Antibody variants against a HigA2-like protein

The target was a HigA2-like helix-turn-helix domain-containing protein from an unclassified Mesorhizobium.

Target sequence: MAATHPRRMNREGNSDTINLRSSSKAARDELRSALTATVARRELSQTDAAKLCRTDQPTMSKVMAGRVDSISIDQLARWLTALGCTVEIHLYGPVVDQDGALRVVIHE

Starting antibody Fv, numbered sequentially along each chain: VH: EVQLVQSGAEVKKPGESLKISCKGSGYNFTTHIVGWVRQMPGKGLEWMGDILALIDSATYSEKFKVQVTISADKSISTAYLQWSSLKASDTAMYYCARLEIGRSPSGGPYLDYWGQGTLVTVSS VL: DIVMTQTPLSLSVTPGQPASISCRSSQSLLSYDGNTLLHWYLQKPGQSPQLLIYKVSNRASGVPDRFSGSGSGTDFTLKISRVEAEDVGVYYCSQDFSIHTTFGQGTKVEIK

All structures and binding outcomes described here were computed, and none was measured in an assay.

Swapped into the starting design, which served as the reference, D to N at light position 33 sharply impaired predicted binding. Light D33 had hydrogen bonded to the backbone of target Q46. Asparagine has nearly the same shape without the charge, so the charge may have mattered in this version of the loop, but the variant could not be placed reliably on the target and the cause stayed uncertain. The reference was unchanged.

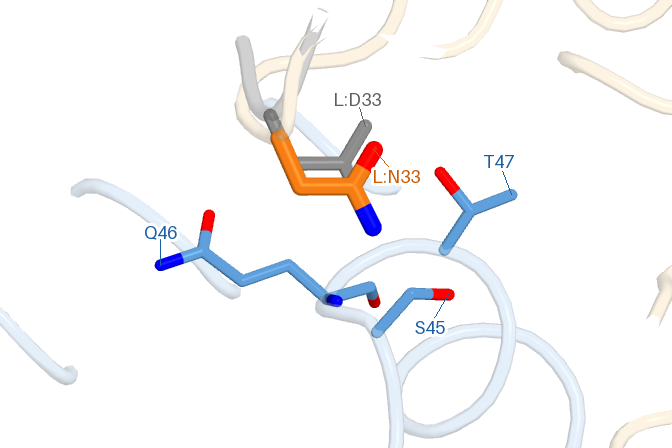
D to N at light position 33 is overlaid on the reference pose, with the old side chain gray, the new one orange, and target S45, Q46 and T47 blue. Dashes in these pictures mark polar contacts in a single prediction; the text follows the consensus of the predictions, so the two can differ.

The next variant combined I to W at heavy position 101, D to L at light position 33 and D to W at light position 96, and was flagged for a large predicted loss of affinity. In the reference, heavy I101 lay against target D48 and L52, light D33 bonded to the target backbone, and light D96 formed a salt bridge with target K51. No dependable structure emerged. Removing two polar contacts while adding two bulky rings was plausibly costly, though no single swap could be blamed, and all were discarded.

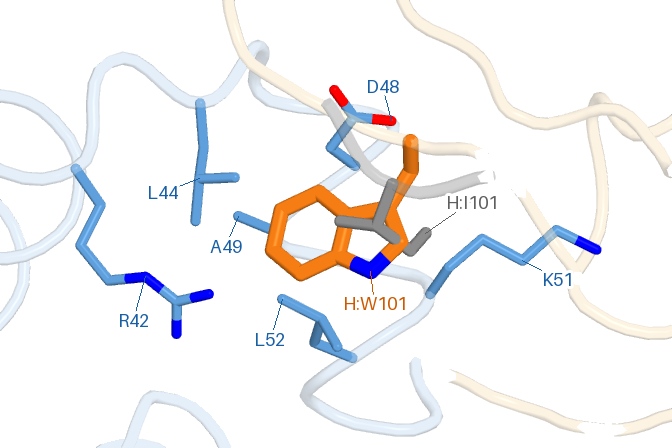
I to W at heavy position 101 is overlaid on the reference pose near target R42, L44, D48 and L52.

Predicted affinity went down for the variant with L to K at heavy position 54, R to D at heavy position 103 and Y to S at light position 32. Heavy L54 had only grazed the target, whereas heavy R103 had made a salt bridge with target E43 and light Y32 had rested on target Q57 and S61. An aspartate facing that glutamate would turn attraction into repulsion, but with three swaps and no trustworthy pose this remained an inference. The reference stood.

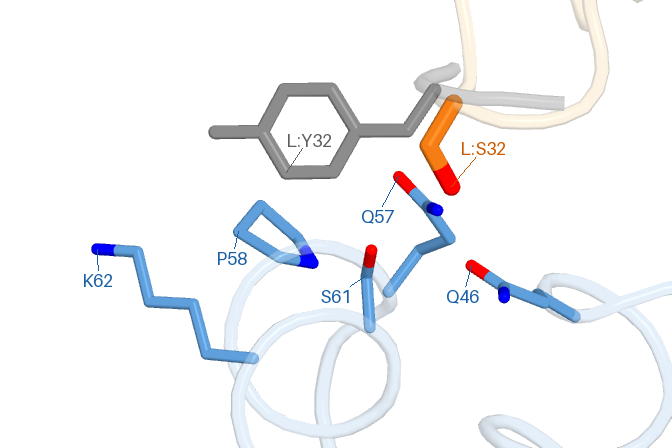
Y to S at light position 32 is overlaid on the reference pose near target Q46, Q57, P58 and S61.

When we introduced S to D at light position 31, we saw tighter predicted binding. The serine had touched target Q57. The aspartate kept that contact and also lay against target T47 and hydrogen bonded to it. A carboxylate is a good acceptor for a threonine hydroxyl, which probably explained the gain. Nearby, light Y32 traded target S61 for Q46 and light D33 met target S45, while heavy D50 added a backbone hydrogen bond with target R54. This variant became the reference.

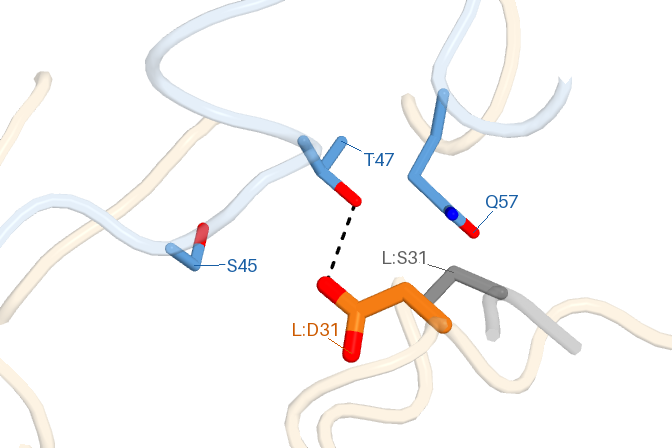
S to D at light position 31 is shown with target S45, T47 and Q57.

Placed in the new reference, D to Q at heavy position 50 impaired modelled binding. The aspartate had held target R54 through a salt bridge and a backbone hydrogen bond, and the neutral glutamine made neither, merely brushing target K51. Other contacts shifted, with heavy A58 replacing heavy S57 in a backbone hydrogen bond to target R54, but apparently nothing made up for the lost charge pair. The aspartate was retained.

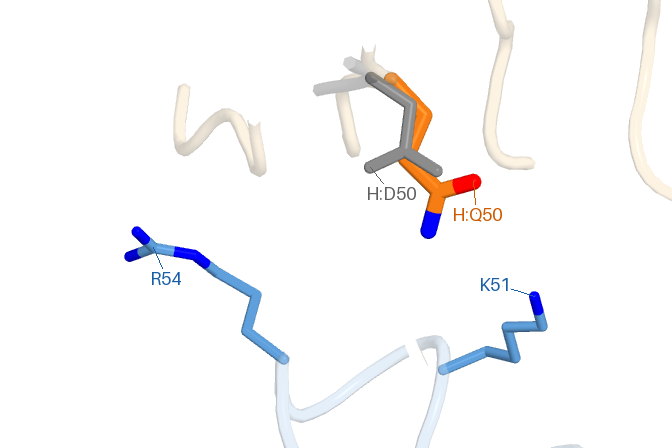
D to Q at heavy position 50 is shown with target K51 and R54.

A variant carrying G to Y at heavy position 102, Y to L at light position 32 and S to W at light position 98 drew a flag for a steep fall in predicted affinity. Heavy G102 had made a backbone hydrogen bond to target D48, which the tyrosine scarcely reached. Both light-chain replacements kept their backbone hydrogen bonds, and the tryptophan added contact with target D56 and P58. However, light L32 no longer lay against target Q46, and light D31 and L37 lost their packing with target T47. The losses along this stretch seemed to outweigh the new contacts, and the swaps were dropped.

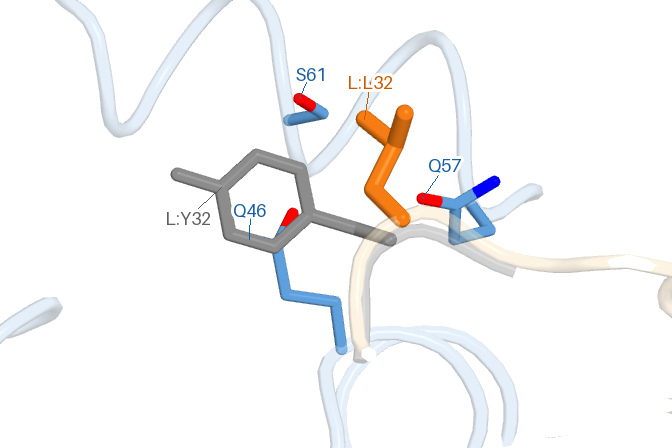
Y to L at light position 32 is shown with target Q46, Q57 and S61.

Predicted affinity for F to M at light position 97 stayed about the same. The phenylalanine had rested on target P58, while the methionine only skimmed target T47 and Q57. Light Y32 meanwhile shifted its packing from target Q46 to Q57 and S61. Either the ring's contact with proline was worth little or the rearrangement compensated for it. The reference kept phenylalanine.

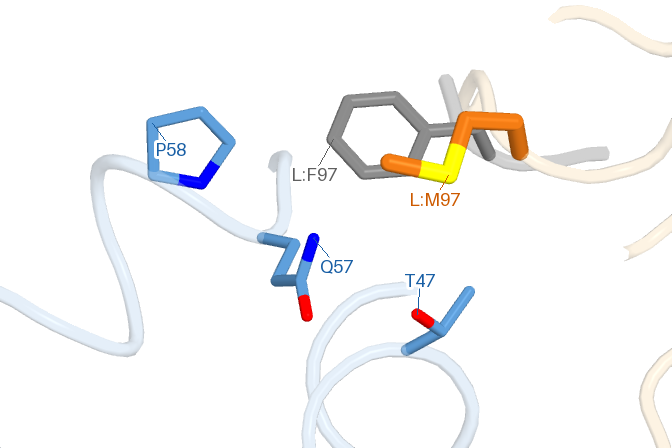
F to M at light position 97 is shown with target T47, Q57 and P58.

With I to V at heavy position 33, we saw roughly steady binding in the prediction. The isoleucine had sat against target K51 and L52, and valine, one carbon smaller, made only glancing contact with them and with target R54. A snug fit here therefore appeared dispensable, but the swap offered no clear advantage and was not carried forward.

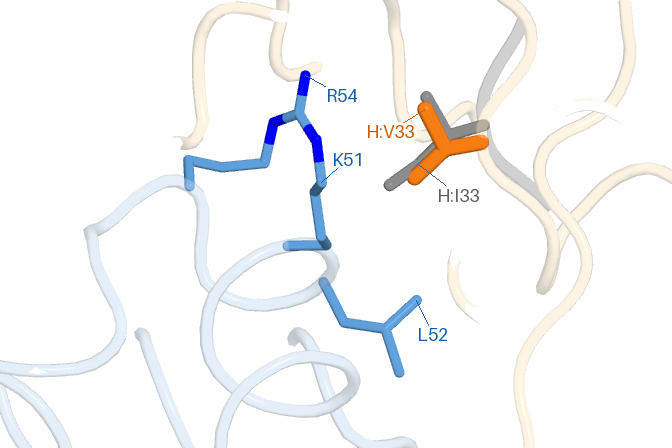
I to V at heavy position 33 is shown with target K51, L52 and R54.

Swapped into the reference, E to R at heavy position 100 boosted predicted binding. The glutamate had no consistent contact with the target and the arginine only grazed target D48, so direct contacts explained little. Heavy G108 did gain a backbone hydrogen bond to target D48. Reversing the charge may have suited that acidic residue or helped settle the third heavy-chain binding loop. This variant became the reference, carrying light D31 with it.

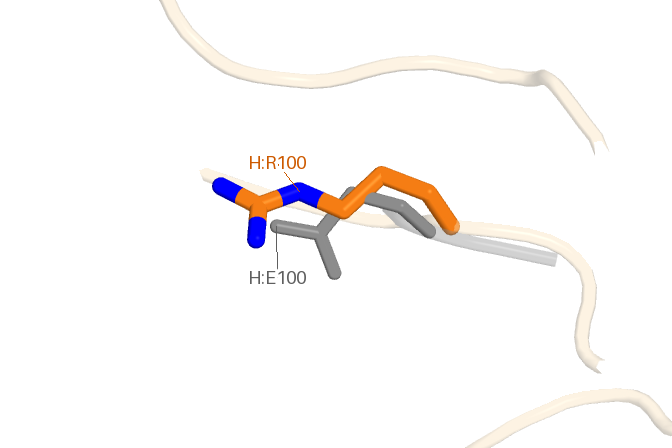
E to R at heavy position 100 is shown, with no target residue near enough to be drawn.

Together, T to N at heavy position 59, P to K at heavy position 109 and Y to T at light position 32 were flagged for a large computed loss of affinity. Heavy T59 had hydrogen bonded to target R54, heavy P109 had nestled against target T47, D48 and K51, and light Y32 had engaged target Q46 and Q57. The variant had no reliable pose. Replacing a rigid proline with a flexible positive residue beside target K51 could have been harmful, but its effect was not isolated. None of the swaps was kept.

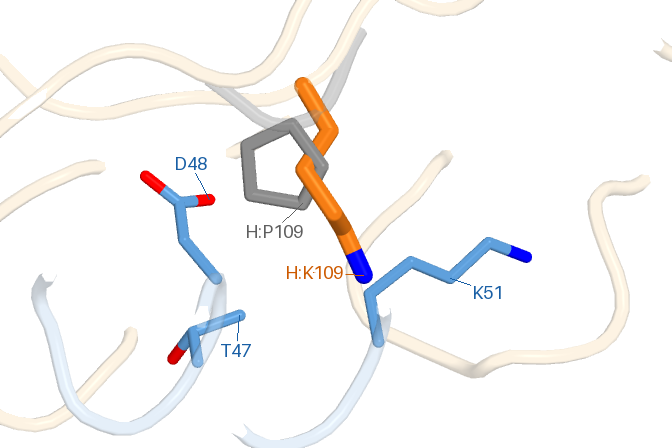
P to K at heavy position 109 is shown with target T47, D48 and K51.

Predicted affinity for S to G at heavy position 57 was essentially unchanged. Glycine lost the serine's packing against target R54 but preserved the backbone hydrogen bond to it, and heavy I55 lost contact with target T81. The serine side chain thus seemed to contribute little. The reference stayed as it was.

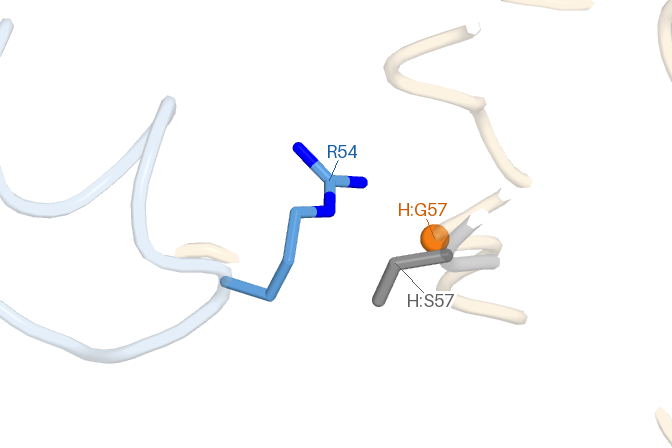
S to G at heavy position 57 is shown with target R54.

When we introduced L to Y at heavy position 52, Y to N at light position 32 and D to N at light position 33, we saw tighter modelled binding. Heavy Y52 kept the leucine's contacts with target L52 and A82, reached target R54, and hydrogen bonded to the backbone of target A82, a combination suited to a hydrophobic ring with a polar tip. Light N32 hydrogen bonded to target Q46 and S61 and lay against Q57, where the tyrosine had offered packing on Q46 and a backbone bond to Q57. Light N33 preserved the aspartate's contacts with target S45 and Q46.

These gains apparently outweighed the loss of backbone hydrogen bonds from heavy D50 and S57 to target R54, though no one swap could take the credit. The same swap at light position 33 had fared very poorly alone, so its effect probably depended on its surroundings, which now included a negative charge at light position 31. All three swaps entered the reference.

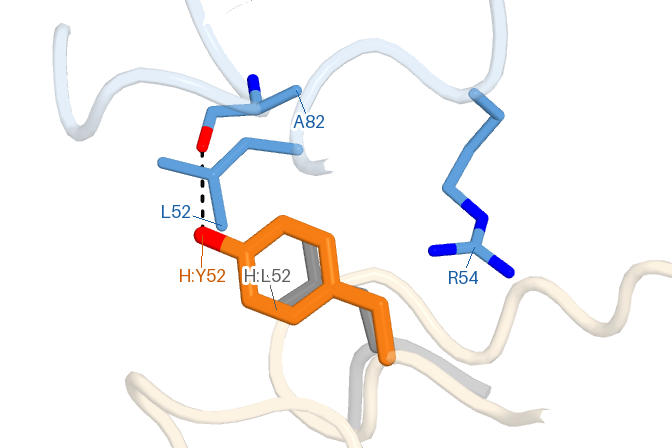
L to Y at heavy position 52 is shown with target L52, R54 and A82.

Put into this reference, I to R at heavy position 101 severely impaired predicted binding. The isoleucine's packing against target D48 and L52 gave way to a positive charge close to target R42. Farther along the loop, heavy R103 lost its packing on target E43, and heavy S104 lost its hydrogen bonds to that residue's backbone. Repulsion and lost packing probably unsettled the loop together, and the swap was rejected.

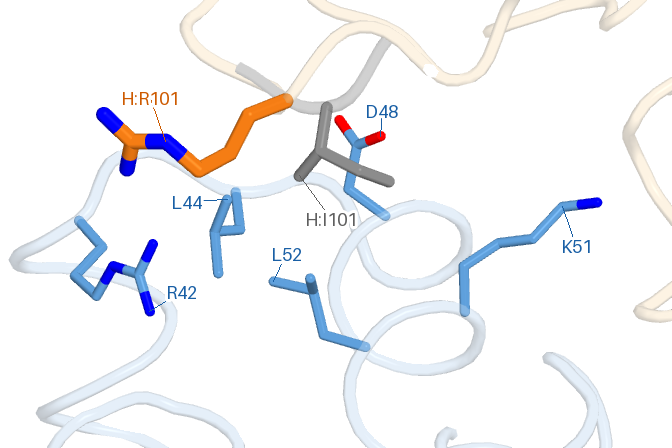
I to R at heavy position 101 is shown with target R42, L44, D48, K51 and L52.

The heavy-chain combination of I to E at position 33, Y to I at position 52 and A to N at position 58 was flagged for much weaker predicted binding. Heavy I33 and Y52 had both lain against target L52, while heavy A58 had hardly met target R54. No credible pose was obtained. A charge beside the target's leucine and the loss of the tyrosine's hydrogen bond were both plausible causes, but they could not be separated. The reference was retained.

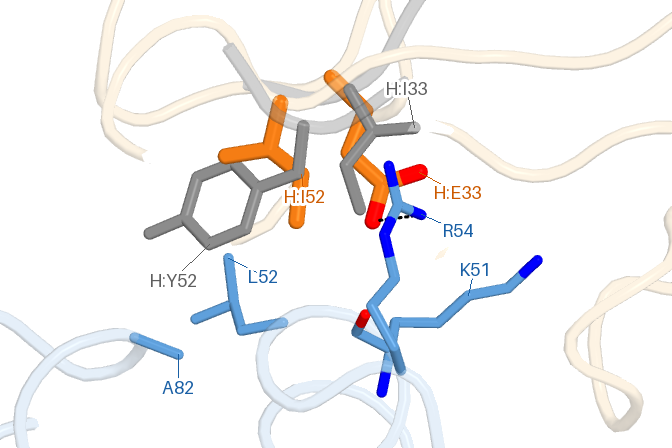
Y to I at heavy position 52 and I to E at heavy position 33 are shown with target K51, L52, R54 and A82.

The best design overall carried heavy Y52 and R100 with light D31, N32 and N33. Its interface was modelled with confidence, and it was predicted to bind far better than the start.

Its sequence was: VH: EVQLVQSGAEVKKPGESLKISCKGSGYNFTTHIVGWVRQMPGKGLEWMGDIYALIDSATYSEKFKVQVTISADKSISTAYLQWSSLKASDTAMYYCARLRIGRSPSGGPYLDYWGQGTLVTVSS VL: DIVMTQTPLSLSVTPGQPASISCRSSQSLLDNNGNTLLHWYLQKPGQSPQLLIYKVSNRASGVPDRFSGSGSGTDFTLKISRVEAEDVGVYYCSQDFSIHTTFGQGTKVEIK

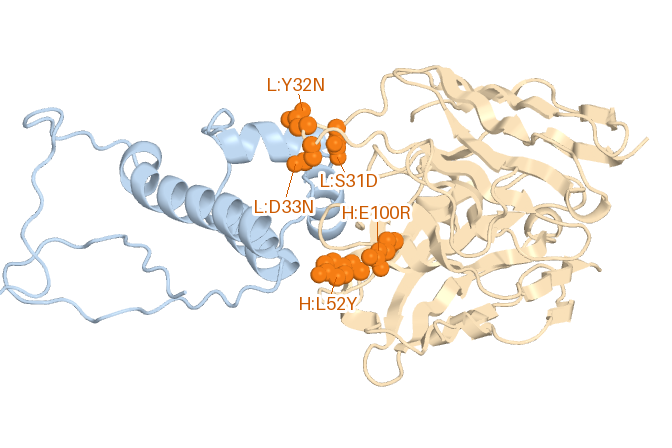
The whole final complex is shown with the target pale blue, the binder pale orange, and the side chains that differ from the start as orange spheres.

The predictions favored a binder that met this target's charges with opposite ones: heavy D50 against target R54, light D96 against target K51 and heavy R103 against target E43, although only the first was tested alone. They favored an aspartate at light position 31 to hydrogen bond with target T47, arginine over glutamate at heavy position 100, and a hydrophobic side chain such as isoleucine at heavy position 101 against target L52. As a group, they also favored tyrosine at heavy position 52 reaching target A82 and small amides at light positions 32 and 33 around target Q46.

Valine at heavy position 33, glycine at heavy position 57 and methionine at light position 97 were tolerated. The clearest things to avoid were glutamine in place of the acid at heavy position 50, a positive charge at heavy position 101 beside target R42, and asparagine at light position 33 without accompanying swaps. The combined variants suggested, less firmly, leaving heavy G102 and P109 in place against target D48 and not crowding the interface with tryptophans.